Among the mostly nonpolar residues of this binding site sits one loop aspartate, an acid that invites a positively charged partner. It belongs to the target, a DUF4286 family protein from Gammaproteobacteria, and the binder set against it is a nanobody, a single antibody domain that grips mainly through three loops, CDR1, CDR2 and CDR3. Structures and binding effects here are all computed, not measured, and any of them may be wrong.

Target sequence: MQTYTFIVLTNPSEGSEEEYNRWYEEQHIPDLLKVPGVIGAQRFRMAHDPMQANPLWRYLVIYELQTEDPKEVMDEVLRRVGGETMPMSEALDPHLFAVVYEPVSVGGGAP

Starting binder sequence: QVQLQESGGGLVQAGGSLRLSCAASGNTRSLFLMGWYRQAPGKEREFVAAIAGDTWTAYADSVKGRFTISRDNAKNTVYLQMNSLKPEDTAVYYCASILRGYWGQGTQVTVSS

Structure prediction before any mutation:
Amino acid sequence: MQTYTFIVLTNPSEGSEEEYNRWYEEQHIPDLLKVPGVIGAQRFRMAHDPMQANPLWRYLVIYELQTEDPKEVMDEVLRRVGGETMPMSEALDPHLFAVVYEPVSVGGGAP
Amino acid sequence: QVQLQESGGGLVQAGGSLRLSCAASGNTRSLFLMGWYRQAPGKEREFVAAIAGDTWTAYADSVKGRFTISRDNAKNTVYLQMNSLKPEDTAVYYCASILRGYWGQGTQVTVSS
């Protein structure tokens, strides 16, 4: 078993931020935590954007994965999205960023 | 807002191939997460394949290795390449914009033994 970090950057749909946060906290995070291999989640809101980047994602979720194969975890998420076990909300802007990172070694052999 | 039109269905012998297309028009922001579902007579509609963005794909176990989902963003079109077709694949196939719940009208695929 190995640990990975799954990062998701999203925005609420225009005018829907309250509904988006409610759905994310009360529905989506619990559903994600039911996927085998997803063992933790923490939501964040942008506090400061020093680079003033575009496009701007105002929210981040960091999921902890524990798995032998993160692709299998991600494929299962995609199979569930929009179904009865993971209903989606129109309050989520569909333009999102999602990526899985693996830990890297510290101190040894780094260039 | 978005309209989805499937094409490419038909009658094919077992072992054959078909390529389904799903052309989308309207609000392209809703096309990030697209999928194919199917419904056989007397059965509930079931997931077949999904694509998020350009490369994140997933498949039902029953079609894995035989079906490939892909997209052409310039044409706002999603494809389902179906190889090694079996009689059990006979169904109406639906294209969907998953995050918004828009569906096409479906295209019939019939696989004869």

Residues are numbered sequentially along each chain, not by an antibody scheme. The aspartate is D93, and in the starting model the binder's R29, in CDR1, forms a salt bridge with it. Around D93, the binder's F32 packs against L96, L99 against M88 and P94, and R100 against E90 and P94. Further along, the binder's L33 and I98 meet V81, while A50, W56 and A58 in CDR2 cover the helix residue L78. F47 and the backbone of Y59 engage R79.

What does R100→T do to the predicted strength of the complex? In the starting design, R100 in CDR3 packs against the target's E90 and P94 and hydrogen-bonds to the backbone of L92.

Result: It weakens it. T100 keeps only the packing on P94, and W56 loses its hydrogen bond to the backbone of M74. A likely reason is that threonine is too short and uncharged to replace arginine beside the acidic E90. The starting design remains the best design so far.

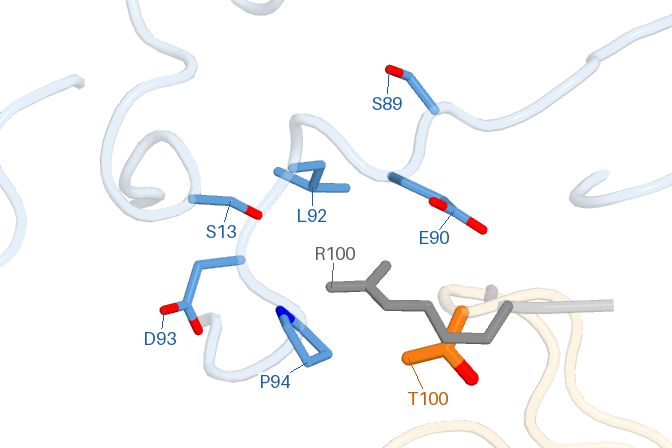
R100→T in close-up, with the old side chain gray, the new one orange, and target residues including E90, L92 and P94 blue. Only one of the repeated predictions is pictured each time, with dashes for its possible hydrogen bonds; some don't hold up in repeat predictions, and the text doesn't count them.

Is this a worse binder after L33→I than the best design so far? L33 sits in CDR1 and packs against the target's V81.

Result: No, it is predicted to bind better. I33 packs on L78 instead, and the neighboring A52 in CDR2 now packs there too. Both side chains are nonpolar, so the likely gain is a better-covered L78. The edit is carried forward.

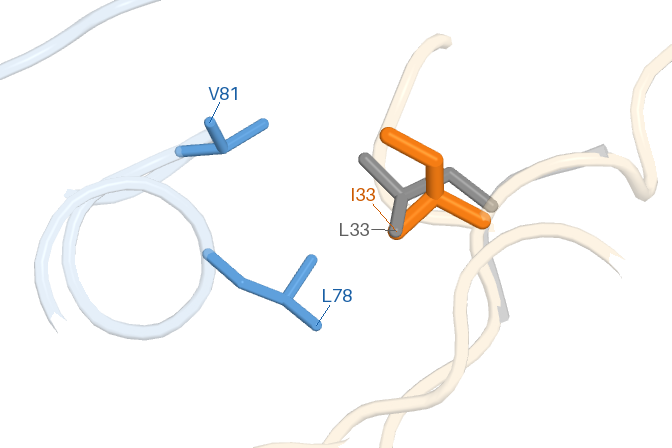
L33→I in close-up, with the target's L78 and V81.

True or false: with A52→I and L99→A together, the binder is no longer expected to bind the target as well as the best design so far. A52 packs on L78, and L99, in CDR3, packs on M88 and P94.

Result: True, it is expected to bind far less well. The model gives no reliable placement for this variant, so there are no new contacts to interpret and no way to say which edit does the harm. Both are dropped.

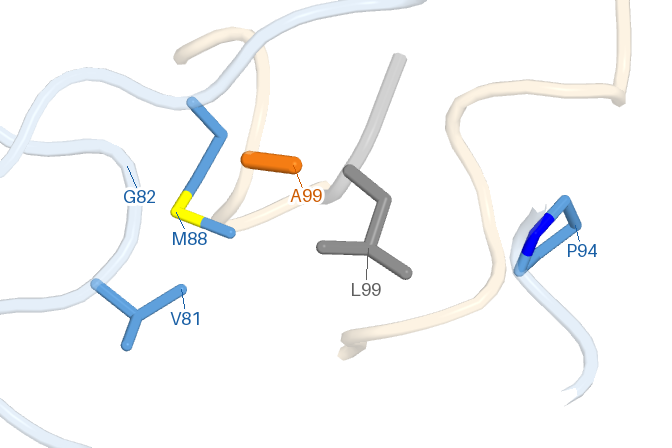
L99→A in close-up, with the target's V81, G82, M88 and P94.

Were the binder to carry I98→L and L99→A, how would it fare against the target relative to the best design so far? These are CDR3 neighbors: I98 packs on V81, and L99 on M88 and P94.

Result: Likely worse. L98 now packs on G82, and A99 only grazes M88 and S89. I33 regains V81, but W56 loses its hydrogen bond to the backbone of M74, and R100 loses its own to the backbone of L92. The smaller alanine probably covers less nonpolar surface, though the pair cannot be separated. Neither edit is kept.

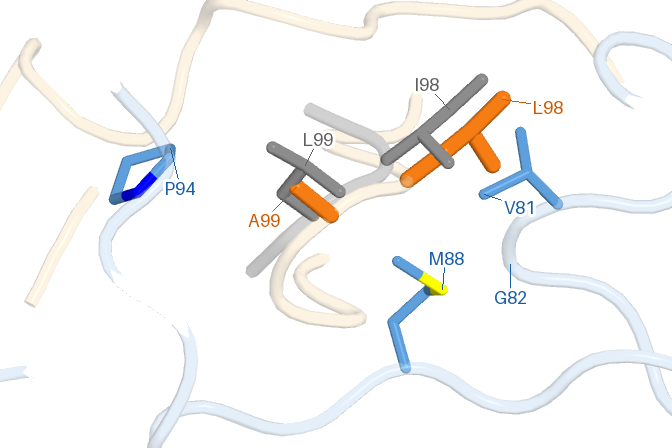
I98→L and L99→A in close-up, with the target's V81, G82, M88 and P94.

Give me a call on F32→R with A50→P: keep, cut, or indifferent? F32 in CDR1 packs on L96, and A50 in CDR2 packs on L78.

Result: Cut; predicted binding worsens greatly. R32 packs on H95 and hydrogen-bonds to it, and P50 still packs on L78. But A52 loses L78, and W56 exchanges its hydrogen bond to the backbone of M74 for one to D75. Replacing an aromatic ring with a charged chain probably gives up nonpolar contact with L96, though A50→P may share the blame.

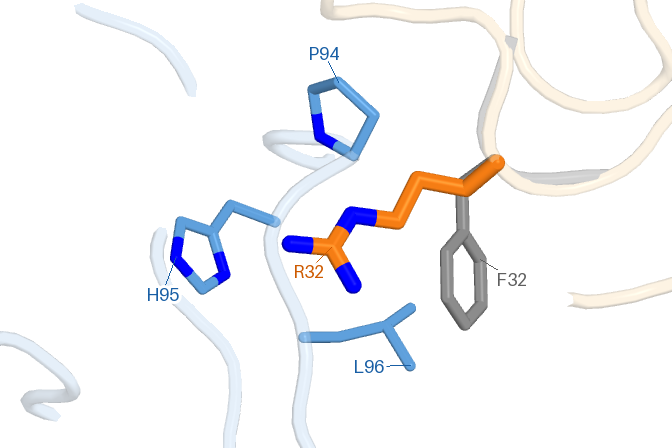
F32→R in close-up, with the target's P94, H95 and L96.

What do W56→V and T57→H do to the modelled strength of the complex? W56 in CDR2 packs on M74 and L78 and hydrogen-bonds to the backbone of M74. Its neighbor T57 only grazes D75 and L78.

Result: They weaken it severely. The variant has no dependable modelled placement, so its contacts cannot be read. Valine is much smaller than tryptophan and cannot make that side-chain hydrogen bond, which may matter, but T57→H is not ruled out. The best design so far still differs from the start only by L33→I.

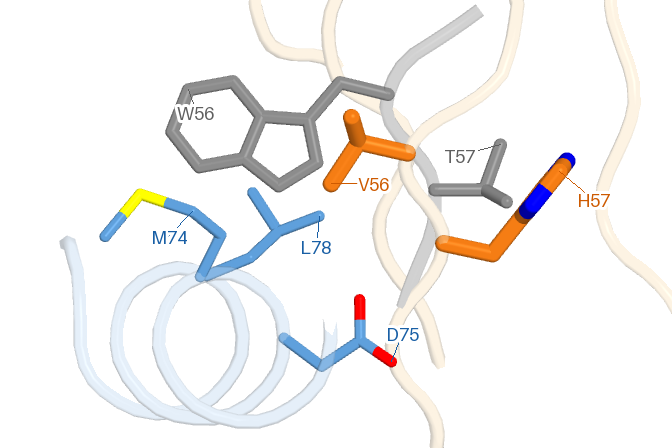
W56→V and T57→H in close-up, with the target's M74, D75 and L78.

Is this a worse binder after S30→D and L99→A than the best design so far? S30 in CDR1 only grazes P94, while L99 packs on M88 and P94.

Result: No, it is predicted to bind better. D30 still just grazes P94, and A99 packs on P94 but gives up M88. F32 now packs on P94 and H95, and R100 adds a hydrogen bond to the backbone of E90, while A52 loosens its hold on L78. The wider aromatic contact from F32 may explain the gain, but the variant does not show which edit brings it. Both are carried forward.

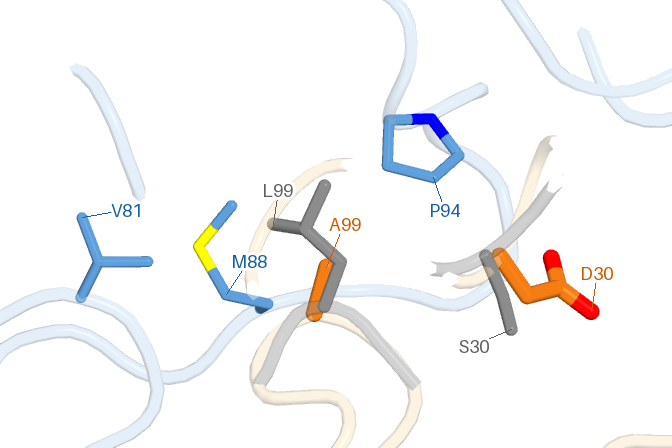
S30→D and L99→A in close-up, with the target's V81, M88 and P94.

True or false: with A50→T and T57→I, the binder is no longer expected to bind as well as the best design so far. A50 packs on L78, and T57 grazes D75 and L78.

Result: True, it is expected to bind less well. T50 and I57 touch the same target residues as before, but the backbone hydrogen bond from Y59 to R79 disappears. The bulkier side chains may crowd this stretch of CDR2. Both edits are left out.

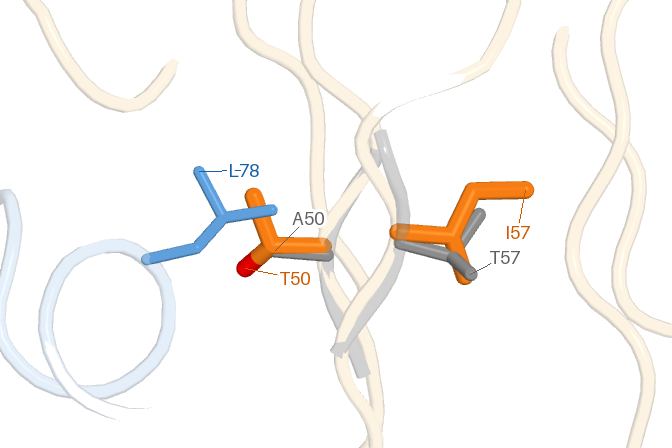
A50→T and T57→I in close-up, with the target's L78.

Were the binder to carry A52→T alone, how would it fare against the target relative to the best design so far? A52 now touches L78 only lightly.

Result: Likely far worse. The whole binder shifts in the model, and T52 has no lasting contact with the target. I33 moves onto L96, and Y37 packs on L78 and hydrogen-bonds to its backbone, but F32 loses L96, F47 loses R79 and A50 loses L78. A polar hydroxyl probably suits this nonpolar patch poorly. Alanine stays at 52.

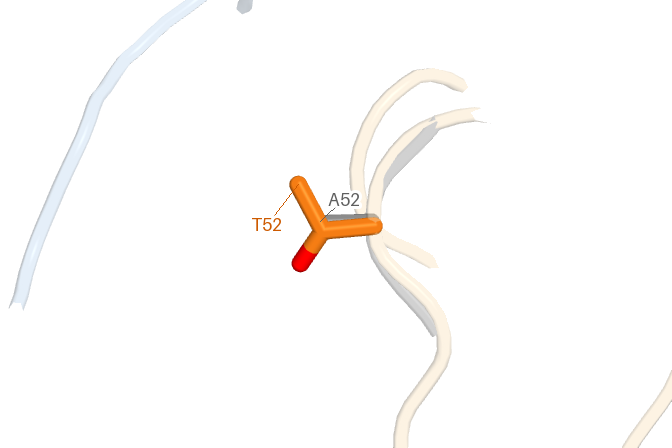
A52→T in close-up, with the old binder laid onto the new pose and no target residue near enough to be drawn.

Give me a call on A52→L with I98→L: keep, cut, or indifferent? A52 grazes L78, and I98 packs on V81.

Result: Keep; predicted binding improves. L52 packs on both L78 and L96, while L98 lightly touches V81, G82 and M88. W56 gives up V77, and R100 gives up its hydrogen bond to the backbone of E90. The likely benefit is the larger nonpolar side chain at 52 meeting two target leucines, though I98→L may contribute. Both edits are carried forward.

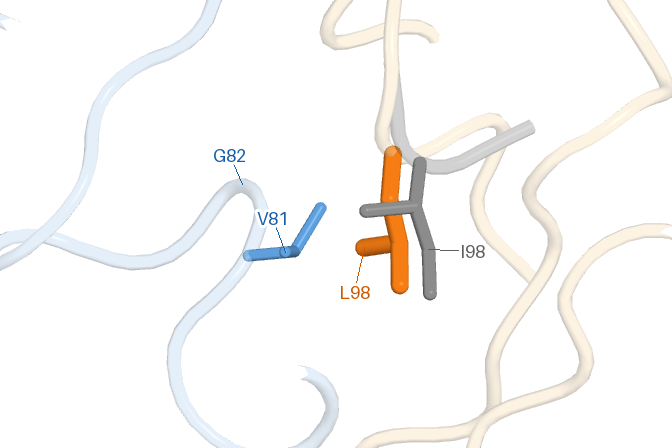
I98→L in close-up, with the target's V81 and G82.

What do R29→S and A50→S do to the predicted strength of the complex? R29 holds its salt bridge with D93 and also packs on H95, while A50 packs on L78.

Result: They weaken it greatly. S29 has no lasting contact with the target. S50 still packs on L78 and gains a hydrogen bond to its backbone, yet F32 loses H95, L52 loses L96 and W56 loses the backbone of M74. Leaving D93 without its positive partner is a likely cause, though the edits come as a pair. Neither is kept.

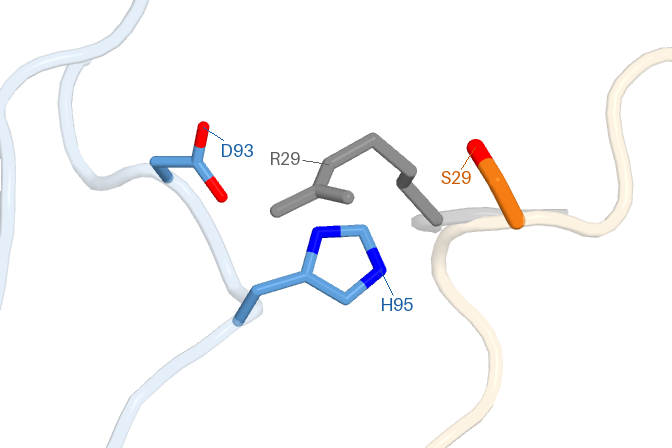
R29→S in close-up, with the target's D93 and H95.

Is this a worse binder after A99→D than the best design so far? A99 packs on P94.

Result: Yes, it is predicted to bind far worse. D99 only grazes M88 and P94, R29 and F32 both lose H95, and L52 loses L96. A negative charge probably sits badly against the nonpolar M88 and P94. Alanine stays.

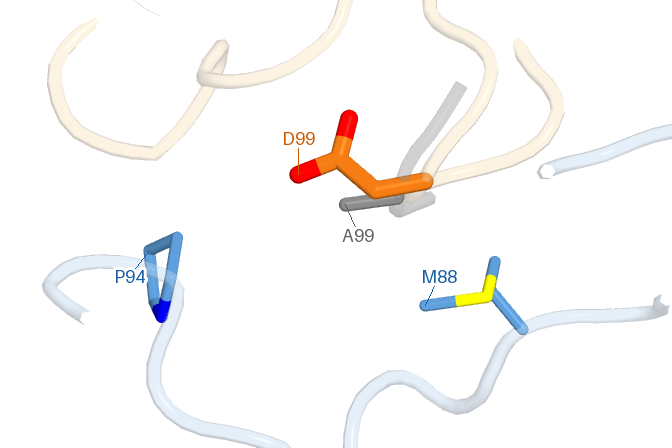
A99→D in close-up, with the target's M88 and P94.

True or false: with L98→Y, the binder is no longer expected to bind the target as well as the best design so far. L98 lightly touches V81, G82 and M88.

Result: True, it is expected to bind far less well. Y98 packs firmly on V81, but R100 loses both its packing on P94 and its hydrogen bond to the backbone of L92, and R29 loses H95. The bulkier ring may push its neighbors out of place. Leucine stays.

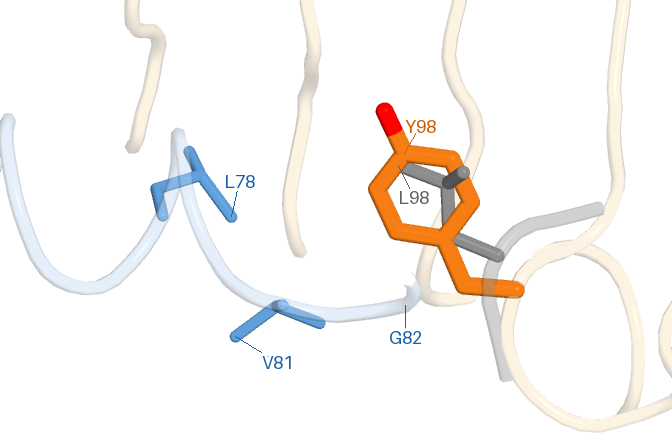
L98→Y in close-up, with the target's L78, V81 and G82.

Were the binder to carry I51→G and Y102→G, how would it fare against the target relative to the best design so far? I51 in CDR2 grazes L78, and Y102 in CDR3 has no lasting contact with the target.

Result: Likely far worse. G51 still grazes L78, G102 still touches nothing, and the one notable loss is I33 leaving V81. The contacts do not account for so large a drop. Losing two bulky side chains may weaken the binder's own support, but that is a guess. Both edits are dropped.

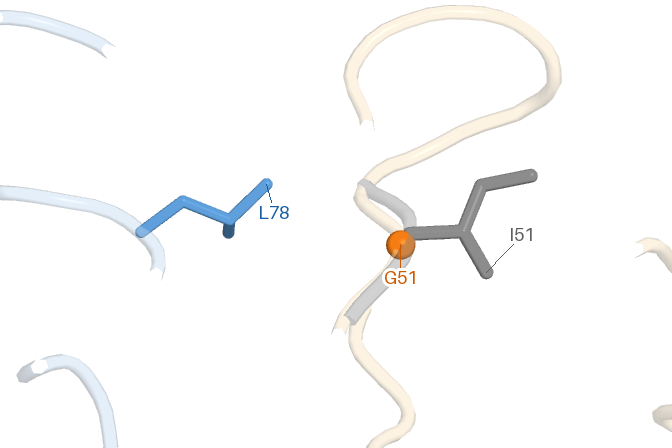
I51→G in close-up, with the target's L78.

Give me a call on R29→G with D30→N: keep, cut, or indifferent? R29 pairs with D93 and packs on H95, while D30 grazes P94.

Result: Cut; predicted binding worsens greatly. N30 packs on P94, but G29 reaches nothing. F32 loses H95, L52 loses L96 and W56 loses its hydrogen bond to the backbone of M74. Glycine has no charge to offer D93, the likeliest reason, although D30→N is not cleared.

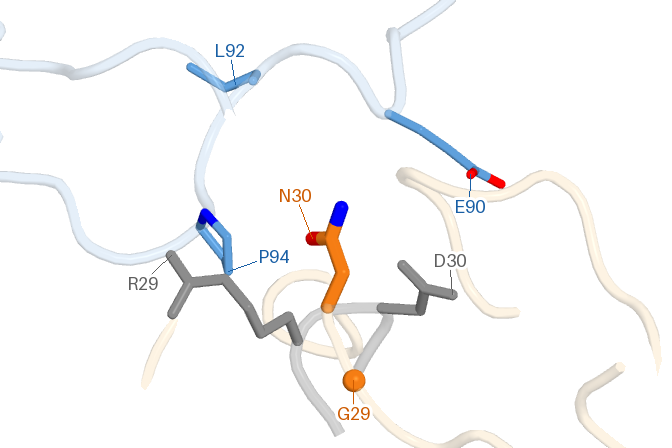
R29→G and D30→N in close-up, with the old binder laid onto the new pose and the target's E90, L92 and P94.

What do D30→G and L52→R do to the modelled strength of the complex? D30 grazes P94, and L52 packs on L78 and L96.

Result: They weaken it greatly. The model does not settle on a trustworthy placement, so the contacts explain nothing here. A charged arginine in place of leucine is a plausible misfit beside L78 and L96, but the variant does not isolate it. Neither edit is kept.

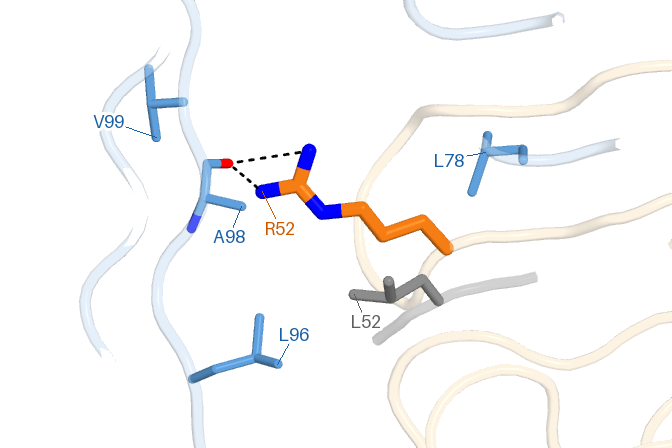
L52→R in close-up, with the target's L78, L96, A98 and V99.

Which design comes out ahead overall? It is the one carrying S30→D, L33→I, A52→L, I98→L and L99→A, and it is predicted to bind far better than the starting design.

Final binder sequence: QVQLQESGGGLVQAGGSLRLSCAASGNTRDLFIMGWYRQAPGKEREFVAAILGDTWTAYADSVKGRFTISRDNAKNTVYLQMNSLKPEDTAVYYCASLARGYWGQGTQVTVSS

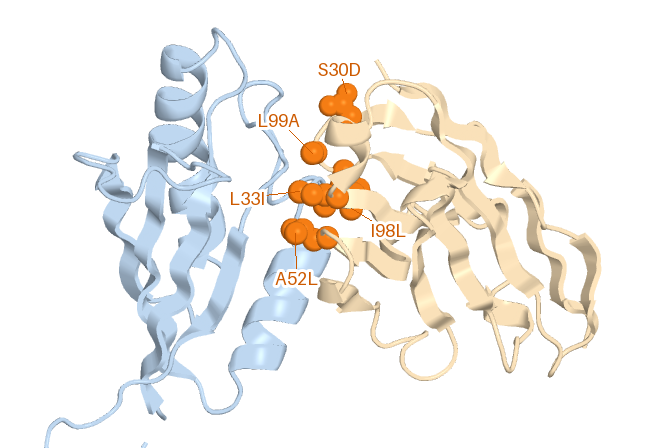
The whole final complex, with the target pale blue, the binder pale orange, and the side chains that differ from the start as orange spheres.

What does this target want from a binder? The predictions favor a positive charge at 29 to pair with D93; serine and glycine there both fall far behind, though each arrives with a second edit. They favor arginine at 100, where threonine alone is worse. Around L78, V81 and L96 they favor nonpolar side chains: isoleucine at 33 and leucine at 52, where threonine alone does great harm. The failures of isoleucine and arginine at 52 come in pairs, so they count for less.

The aromatic residues F32 and W56 look worth keeping, since both variants that replace them fall far behind, again with partner edits. Alanine at 50 is also the safer choice, as threonine, proline and serine there all appear in weaker pairs. In CDR3, leucine at 98 is favored over tyrosine, while its edge over isoleucine is unproven. Alanine at 99 appears in both stronger and weaker variants, so its value seems to depend on its surroundings, but aspartate there is clearly disfavored. What to avoid, then, is a negative charge against M88 and P94, a polar side chain at 52, and any edit that leaves D93 unpaired.